The starting design was a 69-residue helical minibinder set against a Knr4/Smi1-like domain-containing protein from Gammaproteobacteria.

Target sequence: MEILEKLEKKYQIMLPKTYKRWFIEGGQKNDSFIGTDIDEPYLNELNDWAKELLEDSGSEYILPENAFVFAMHQGYQFMYFICDGHDDPEVWYYIEDEPMPVVKWKSFSDFIHESV

Starting binder sequence: PSEEARQRAKAIVRKYTGEGFSSKEAEREAYAGVIREMSELAKEFGISEEEALKLAGKFNKSLERFLAQ

Folding the sequences together gives this model.
């Protein structure tokens, strides 16, 4: 998928296999994501928007360089994973005005299962 | 705009755009709700509707894009 390759080059990362498979299969087009930026054309901006939200919320958390924010809902919460070579990484969650993000799903596969 | 106006704008935006939307129509209705309440906020604080909507958009990129259409 052209967009996924562009993202990998832009952020100097390798996206997890479970995320790439889900994206290619159209998982991001599920109606459970209405109002959520989880698809083109905004994917290449979500890391920046997440950094803005963390700053605006007064969080001291620094988004790792190898993090990829794959979802942002209405400007106040986002989800990301760390691109460290794991095929099915934990999914982290941040919501505004909290001090720190938390692991909300033990794997991206679990996120997929809950979103159906 | 004053800190009070900013806090009111944030509260308005969050009231309408909290949980997920059941449809694209529901999403648009939520934005219409924000627009209506921001018009009242504009009157209350003596700012233009344009300034009020710009303030609301600072809290929500999706809303900001909707307003720019």
């Amino acid at each position: 998928m052209e967009i996924l390759e562009k993202l990998e080059k832009k952020y100097q990362i390798m996206l997890p296999k479970t995320y790439k498979r889900w994206f290619i299969e159209g998982g991001q087009k599920n109606d459970s994501f209405i109002g959520t930026d989880i698809d083109e054309p905004y994917l290449n901006e979500l890391n920046d928007w997440a950094k803005e939200l963390l700053e605006d919320s007064g969080s001291e958390y620094i988004l790792p360089e190898n993090a990829f924010v794959f979802a942002m809902h209405q400007g106040y919460q986002f989800m990301y994973f760390i691109c460290d070579g794991h095929d099915d990484p934990e999914v982290w969650y941040y919501i505004e005005d909290e001090p720190m993000p938390v692991v909300k799903w033990k794997s991206f596969s679990d996120f997929i299962h809950e979103s159906v | 705009p004053s800190e009070e106006a900013r806090q009111r704008a944030k509260a308005i935006v969050r009231k309408y755009t909290g949980e997920g939307f059941s449809s694209k129509e529901a999403e648009r209705e939520a934005y219409a709700g924000v627009i209506r309440e921001m018009s009242e906020l504009a009157k209350e604080f003596g700012i233009s509707e344009e300034e009020a909507l710009k303030l609301a958009g600072k809290f929500n990129k999706s809303l900001e894009r909707f307003l720019a259409q």

All structures and outcomes described here were predicted by computation, not measured.

From binder helix 1, K10 and R14 formed salt bridges with the target's E96/D97 patch, and T17 lay against target Q74. In the following loop, the G18 and E19 backbones hydrogen-bonded to target Y76 and H73, respectively, while F21 rested on target I34, G35 and Q74. Binder Y31, in helix 2, and N60, in helix 4, both hydrogen-bonded to that same glutamine. Further along helix 4, K61 paired with target E52, while S62 and R65 engaged target D37.

Each candidate was made from the best design so far, called the template.

## Candidate 1: S62V

With S62V, the modelled complex seemed more tightly bound. This helix 4 position gave up a hydrogen bond to target D37 and packed against target Q74 instead. Binder V13 also reached target Y76, and binder R14 exchanged its salt bridge with target E96 for a hydrogen bond to that residue's backbone. The added nonpolar packing plausibly outweighed the polar losses, and this candidate became the template.

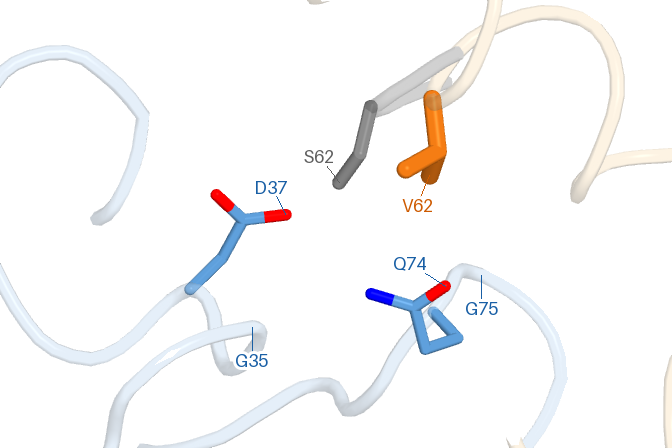
S62V, with the old side chain in gray, the new one in orange, and target G35, D37, Q74 and G75 in blue. The close-ups each come from a single predicted structure, whose polar contacts are dashed; the discussion ignores those that don't recur across predictions.

## Candidate 2: G57S

G57S rendered the binder far less potent in predicted binding. Neither residue at this loop position made steady contact with the target, although binder K10 lost target E96 and binder V13 lost target Y76. Local contacts did not explain the drop; perhaps the loop needed a backbone shape that glycine adopts more easily.

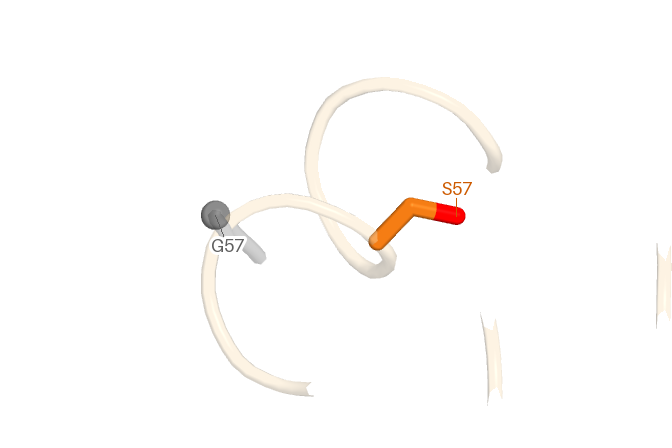
G57S, with the old binder laid onto the new pose and no target residue near enough to draw.

## Candidate 3: F21D

The binder was modified through F21D, and its predicted affinity fell sharply. The loop phenylalanine had covered target I34, G35 and Q74, whereas the mutant could not be placed reliably. A short, charged aspartate was probably a poor substitute for a ring lying on isoleucine and glycine.

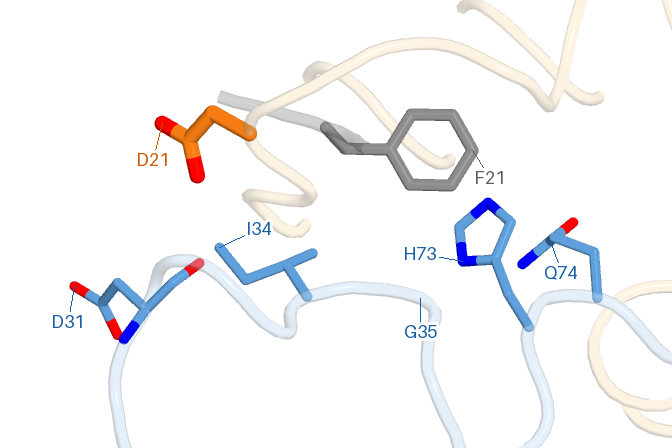
F21D laid onto the template's pose, near target D31, I34, G35, H73 and Q74.

## Candidate 4: E27D

E27D left the binder's computed hold much looser than the template's. In helix 2, E27 had leaned on target I34; with aspartate, no dependable binding arrangement emerged. The charge was preserved, so the loss may have reflected shorter reach or aspartate's weaker tendency to form helices.

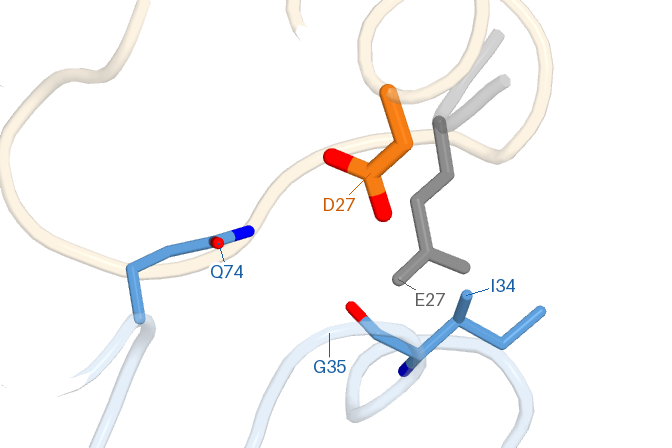
E27D beside target I34, G35 and Q74.

## Candidate 5: S23M and Y31H

S23M with Y31H amounted to a major downgrade in predicted binding. Binder S23 had only grazed target I34, while Y31 had both packed against and hydrogen-bonded to target Q74. The mutant's placement was uncertain. Histidine may have been too short to replace tyrosine, but neither mutation was tested alone.

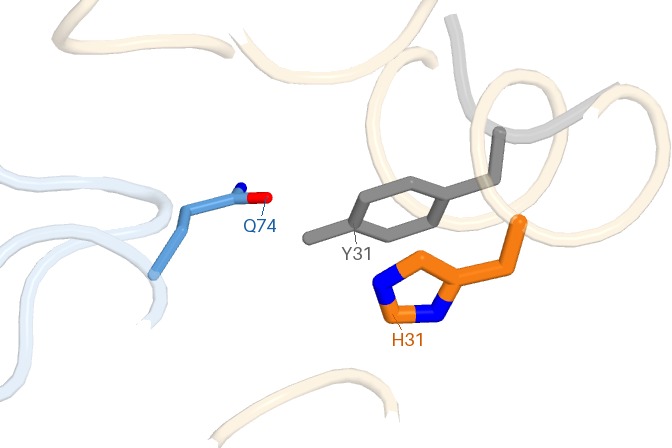
Y31H beside target Q74.

## Candidate 6: F59L and K61V

In silico, the affinity of the F59L and K61V candidate declined steeply relative to the template. Within helix 4, leucine kept position 59's contact with target Q74, but valine lost the packing of K61 against target W49. Lysine's long chain can lie along an aromatic ring, so lost reach was one possible cause, though the smaller residue at 59 could also have contributed.

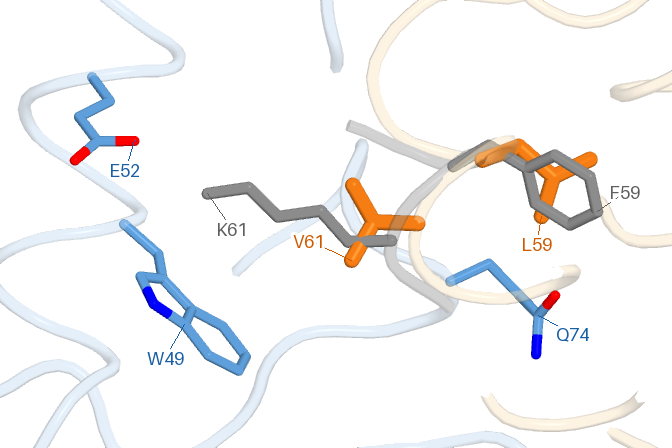
F59L and K61V with target W49, E52 and Q74.

## Candidate 7: F21L

With F21L, the predicted complex seemed much more loosely bound. No trustworthy pose remained to show whether leucine could cover target I34, G35 and Q74. Taken with F21D, this suggested that hydrophobicity alone was insufficient and that the broad, flat ring mattered.

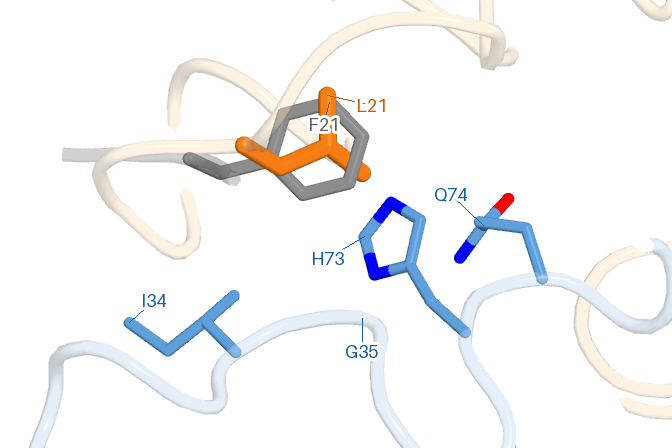
F21L among target I34, G35, H73 and Q74.

## Candidate 8: E19R and Y31R

Together, E19R and Y31R made the binder far less potent in the model. The template had used its E19 backbone to bond with target H73 and its Y31 to hold target Q74; the mutant had no convincing placement. A second setback involving Y31 hinted that the tyrosine mattered, although the charge reversal at 19 confounded that reading.

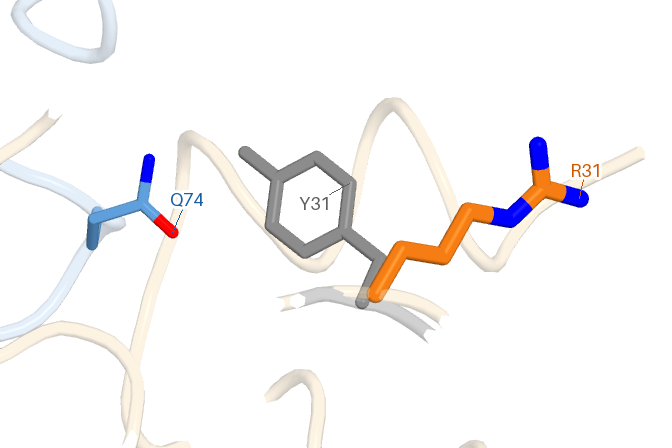
Y31R laid onto the template's pose, next to target Q74.

## Candidate 9: G20P and G33A

Through G20P and G33A, the binder's expected affinity rose. Proline packed against target H73, which glycine had only brushed, and neighboring F21 gained a backbone-to-backbone hydrogen bond with target I34. Position 33, in binder helix 2, made no steady target contact before or after. Proline may have stiffened the loop and alanine steadied the helix, but their effects were not separated. Both joined S62V in the template.

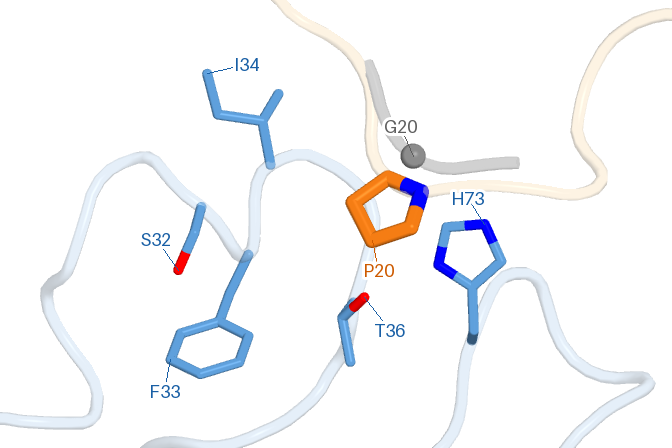
G20P with target S32, F33, I34, T36 and H73.

## Candidate 10: T17W and E19L

T17W and E19L left the predicted grip far looser than the new template's. Binder T17 had hydrogen-bonded to target H73 and Y76 and nestled against Q74, while the E19 backbone also bonded to H73. The mutant could not be positioned with confidence. Bulky tryptophan may have crowded this close approach, though leucine's share was unknown.

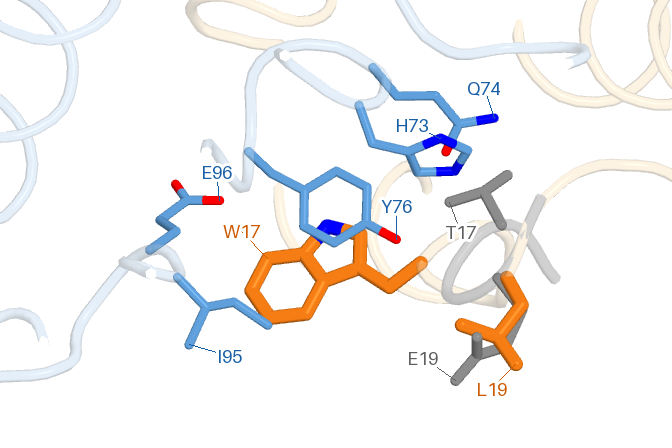
T17W and E19L with target H73, Q74, Y76, I95 and E96.

## Candidate 11: F21I and S23V

F21I with S23V was a large downgrade to modelled binding. F21 had supplied both packing and a backbone bond at target I34, which S23 scarcely reached, and the new complex had no reliable geometry. The result fitted a need for the ring at 21, without excluding a cost from valine.

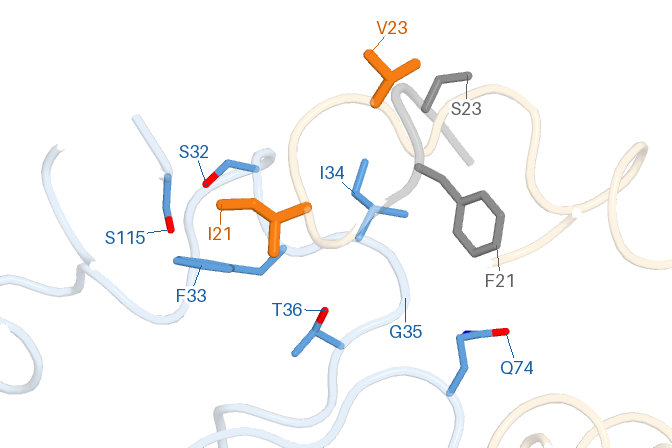
F21I and S23V laid onto the template's pose, near target residues including I34, G35 and Q74.

## Candidate 12: P20R and F21L

With P20R and F21L, computed affinity dropped far below the template's. Arginine left target H73 to contact target S32 and the backbone of target S115. Leucine still touched target I34 but lost the backbone bond to it, along with the packing on G35 and Q74. The new contacts apparently could not replace the loop's earlier fit.

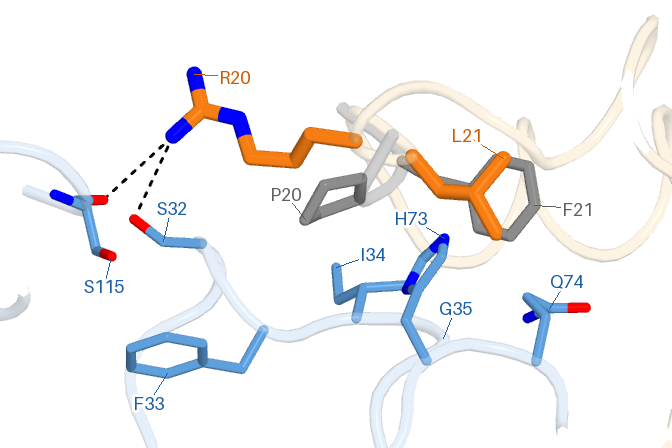
P20R and F21L with target residues including S32, I34, H73 and S115.

## Candidate 13: V13A and G18A

With V13A and G18A, the complex seemed more tightly bound in the prediction. A18 retained the loop's backbone bonds to target Y76 and Q77. In helix 1, A13 largely withdrew from Y76, while binder F59 gained contact with that ring; binder K10 lost its salt bridge to target E96. These exchanges did not clearly explain the gain, though alanine may have restrained the loop. Both mutations entered the template.

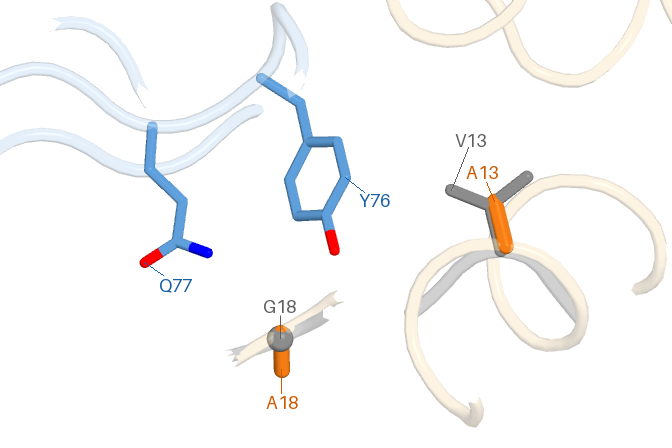
V13A and G18A beside target Y76 and Q77.

## Candidate 14: A18L and R65H

A18L and R65H rendered the binder less potent in predicted binding. L18 preserved the backbone bonds, but H65 lost arginine's salt bridge to target D37 and its packing on target Y42. Binder K58 also lost packing against target E52, L53 and G75. A shorter, mostly neutral histidine plausibly suited the acidic site less well, although leucine may have contributed.

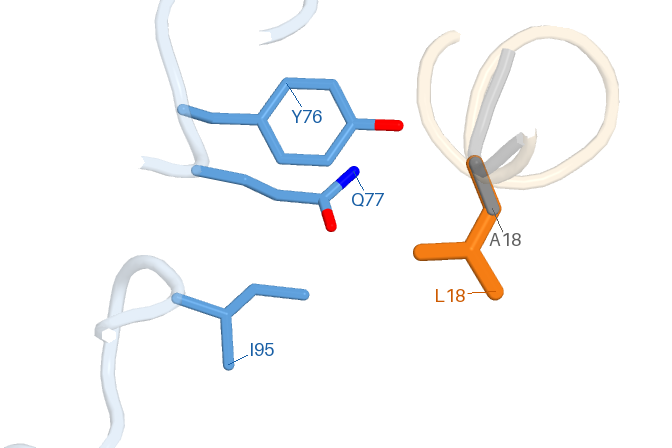
A18L beside target Y76, Q77 and I95.

## Candidate 15: E27D and R65H

When the binder was modified through E27D and R65H, its computed affinity fell a long way. E27 had lightly touched target I34, G35 and Q74, and R65 had paired with target D37; the mutant's contacts were too uncertain to read. E27D had been very costly alone in an earlier template, so it may have accounted for much of this loss.

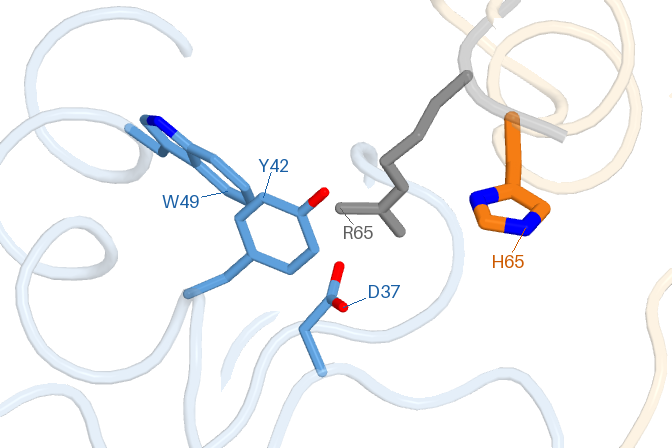
R65H laid onto the template's pose, near target D37, Y42 and W49.

## Candidate 16: T17M and V62N

T17M and V62N left the modelled hold much looser than the template's. Methionine kept the backbone bonds but lost threonine's side-chain hydrogen bond to target Y76. Asparagine stayed against target Q74 and added a bond to the backbone of target G35. However, binder F21 and Y31 both stopped packing on Q74, suggesting that one or both larger side chains disturbed the fit around it.

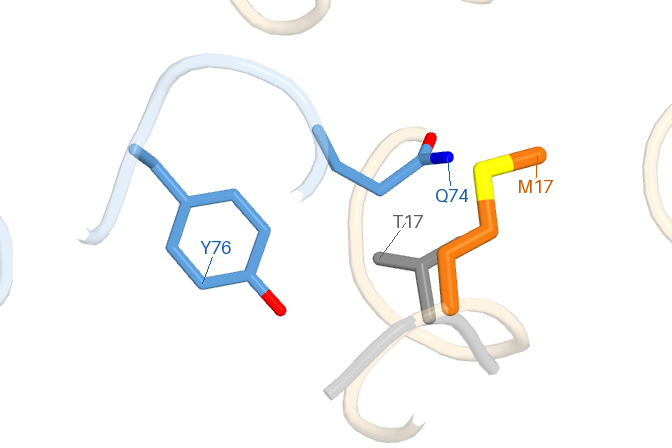
T17M beside target Q74 and Y76.

## What the target favored

Candidate 13 was the best design overall, carrying V13A, G18A, G20P, G33A and S62V. Its predicted binding was far better than the starting design's, and its interface was modelled with confidence.

Final binder sequence: PSEEARQRAKAIARKYTAEPFSSKEAEREAYAAVIREMSELAKEFGISEEEALKLAGKFNKVLERFLAQ

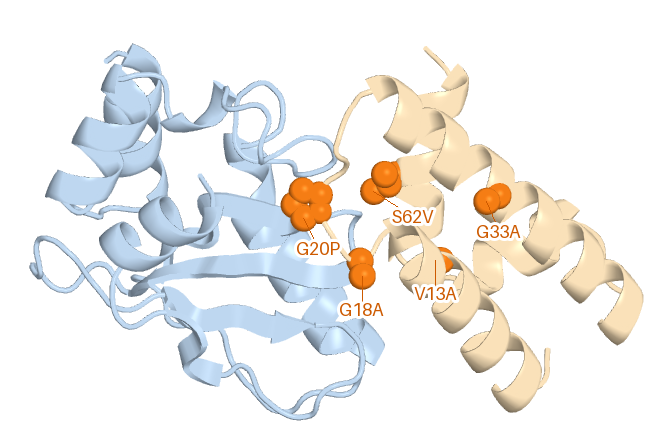
The final complex, with the target in pale blue, the binder in pale orange and side chains that differ from the start as orange spheres.

The predictions favored surrounding target Q74 with a small, hydroxyl-bearing T17, aromatic F21 and Y31, and a compact, nonpolar V62. They also favored a loop with A18 and P20, probably a stiffer one, whose backbone bonded to target I34, H73, Y76 and Q77. Around this center, long, positively charged side chains met acidic patches: binder K10 and R14 at target E96 and D97, binder K58 and K61 at target E52, and binder R65 at target D37.

The clearest changes to avoid were removing the ring of F21, shortening E27 and replacing G57 with serine. Paired mutations also argued, less directly, against enlarging T17 or giving up P20, Y31, K61 or R65.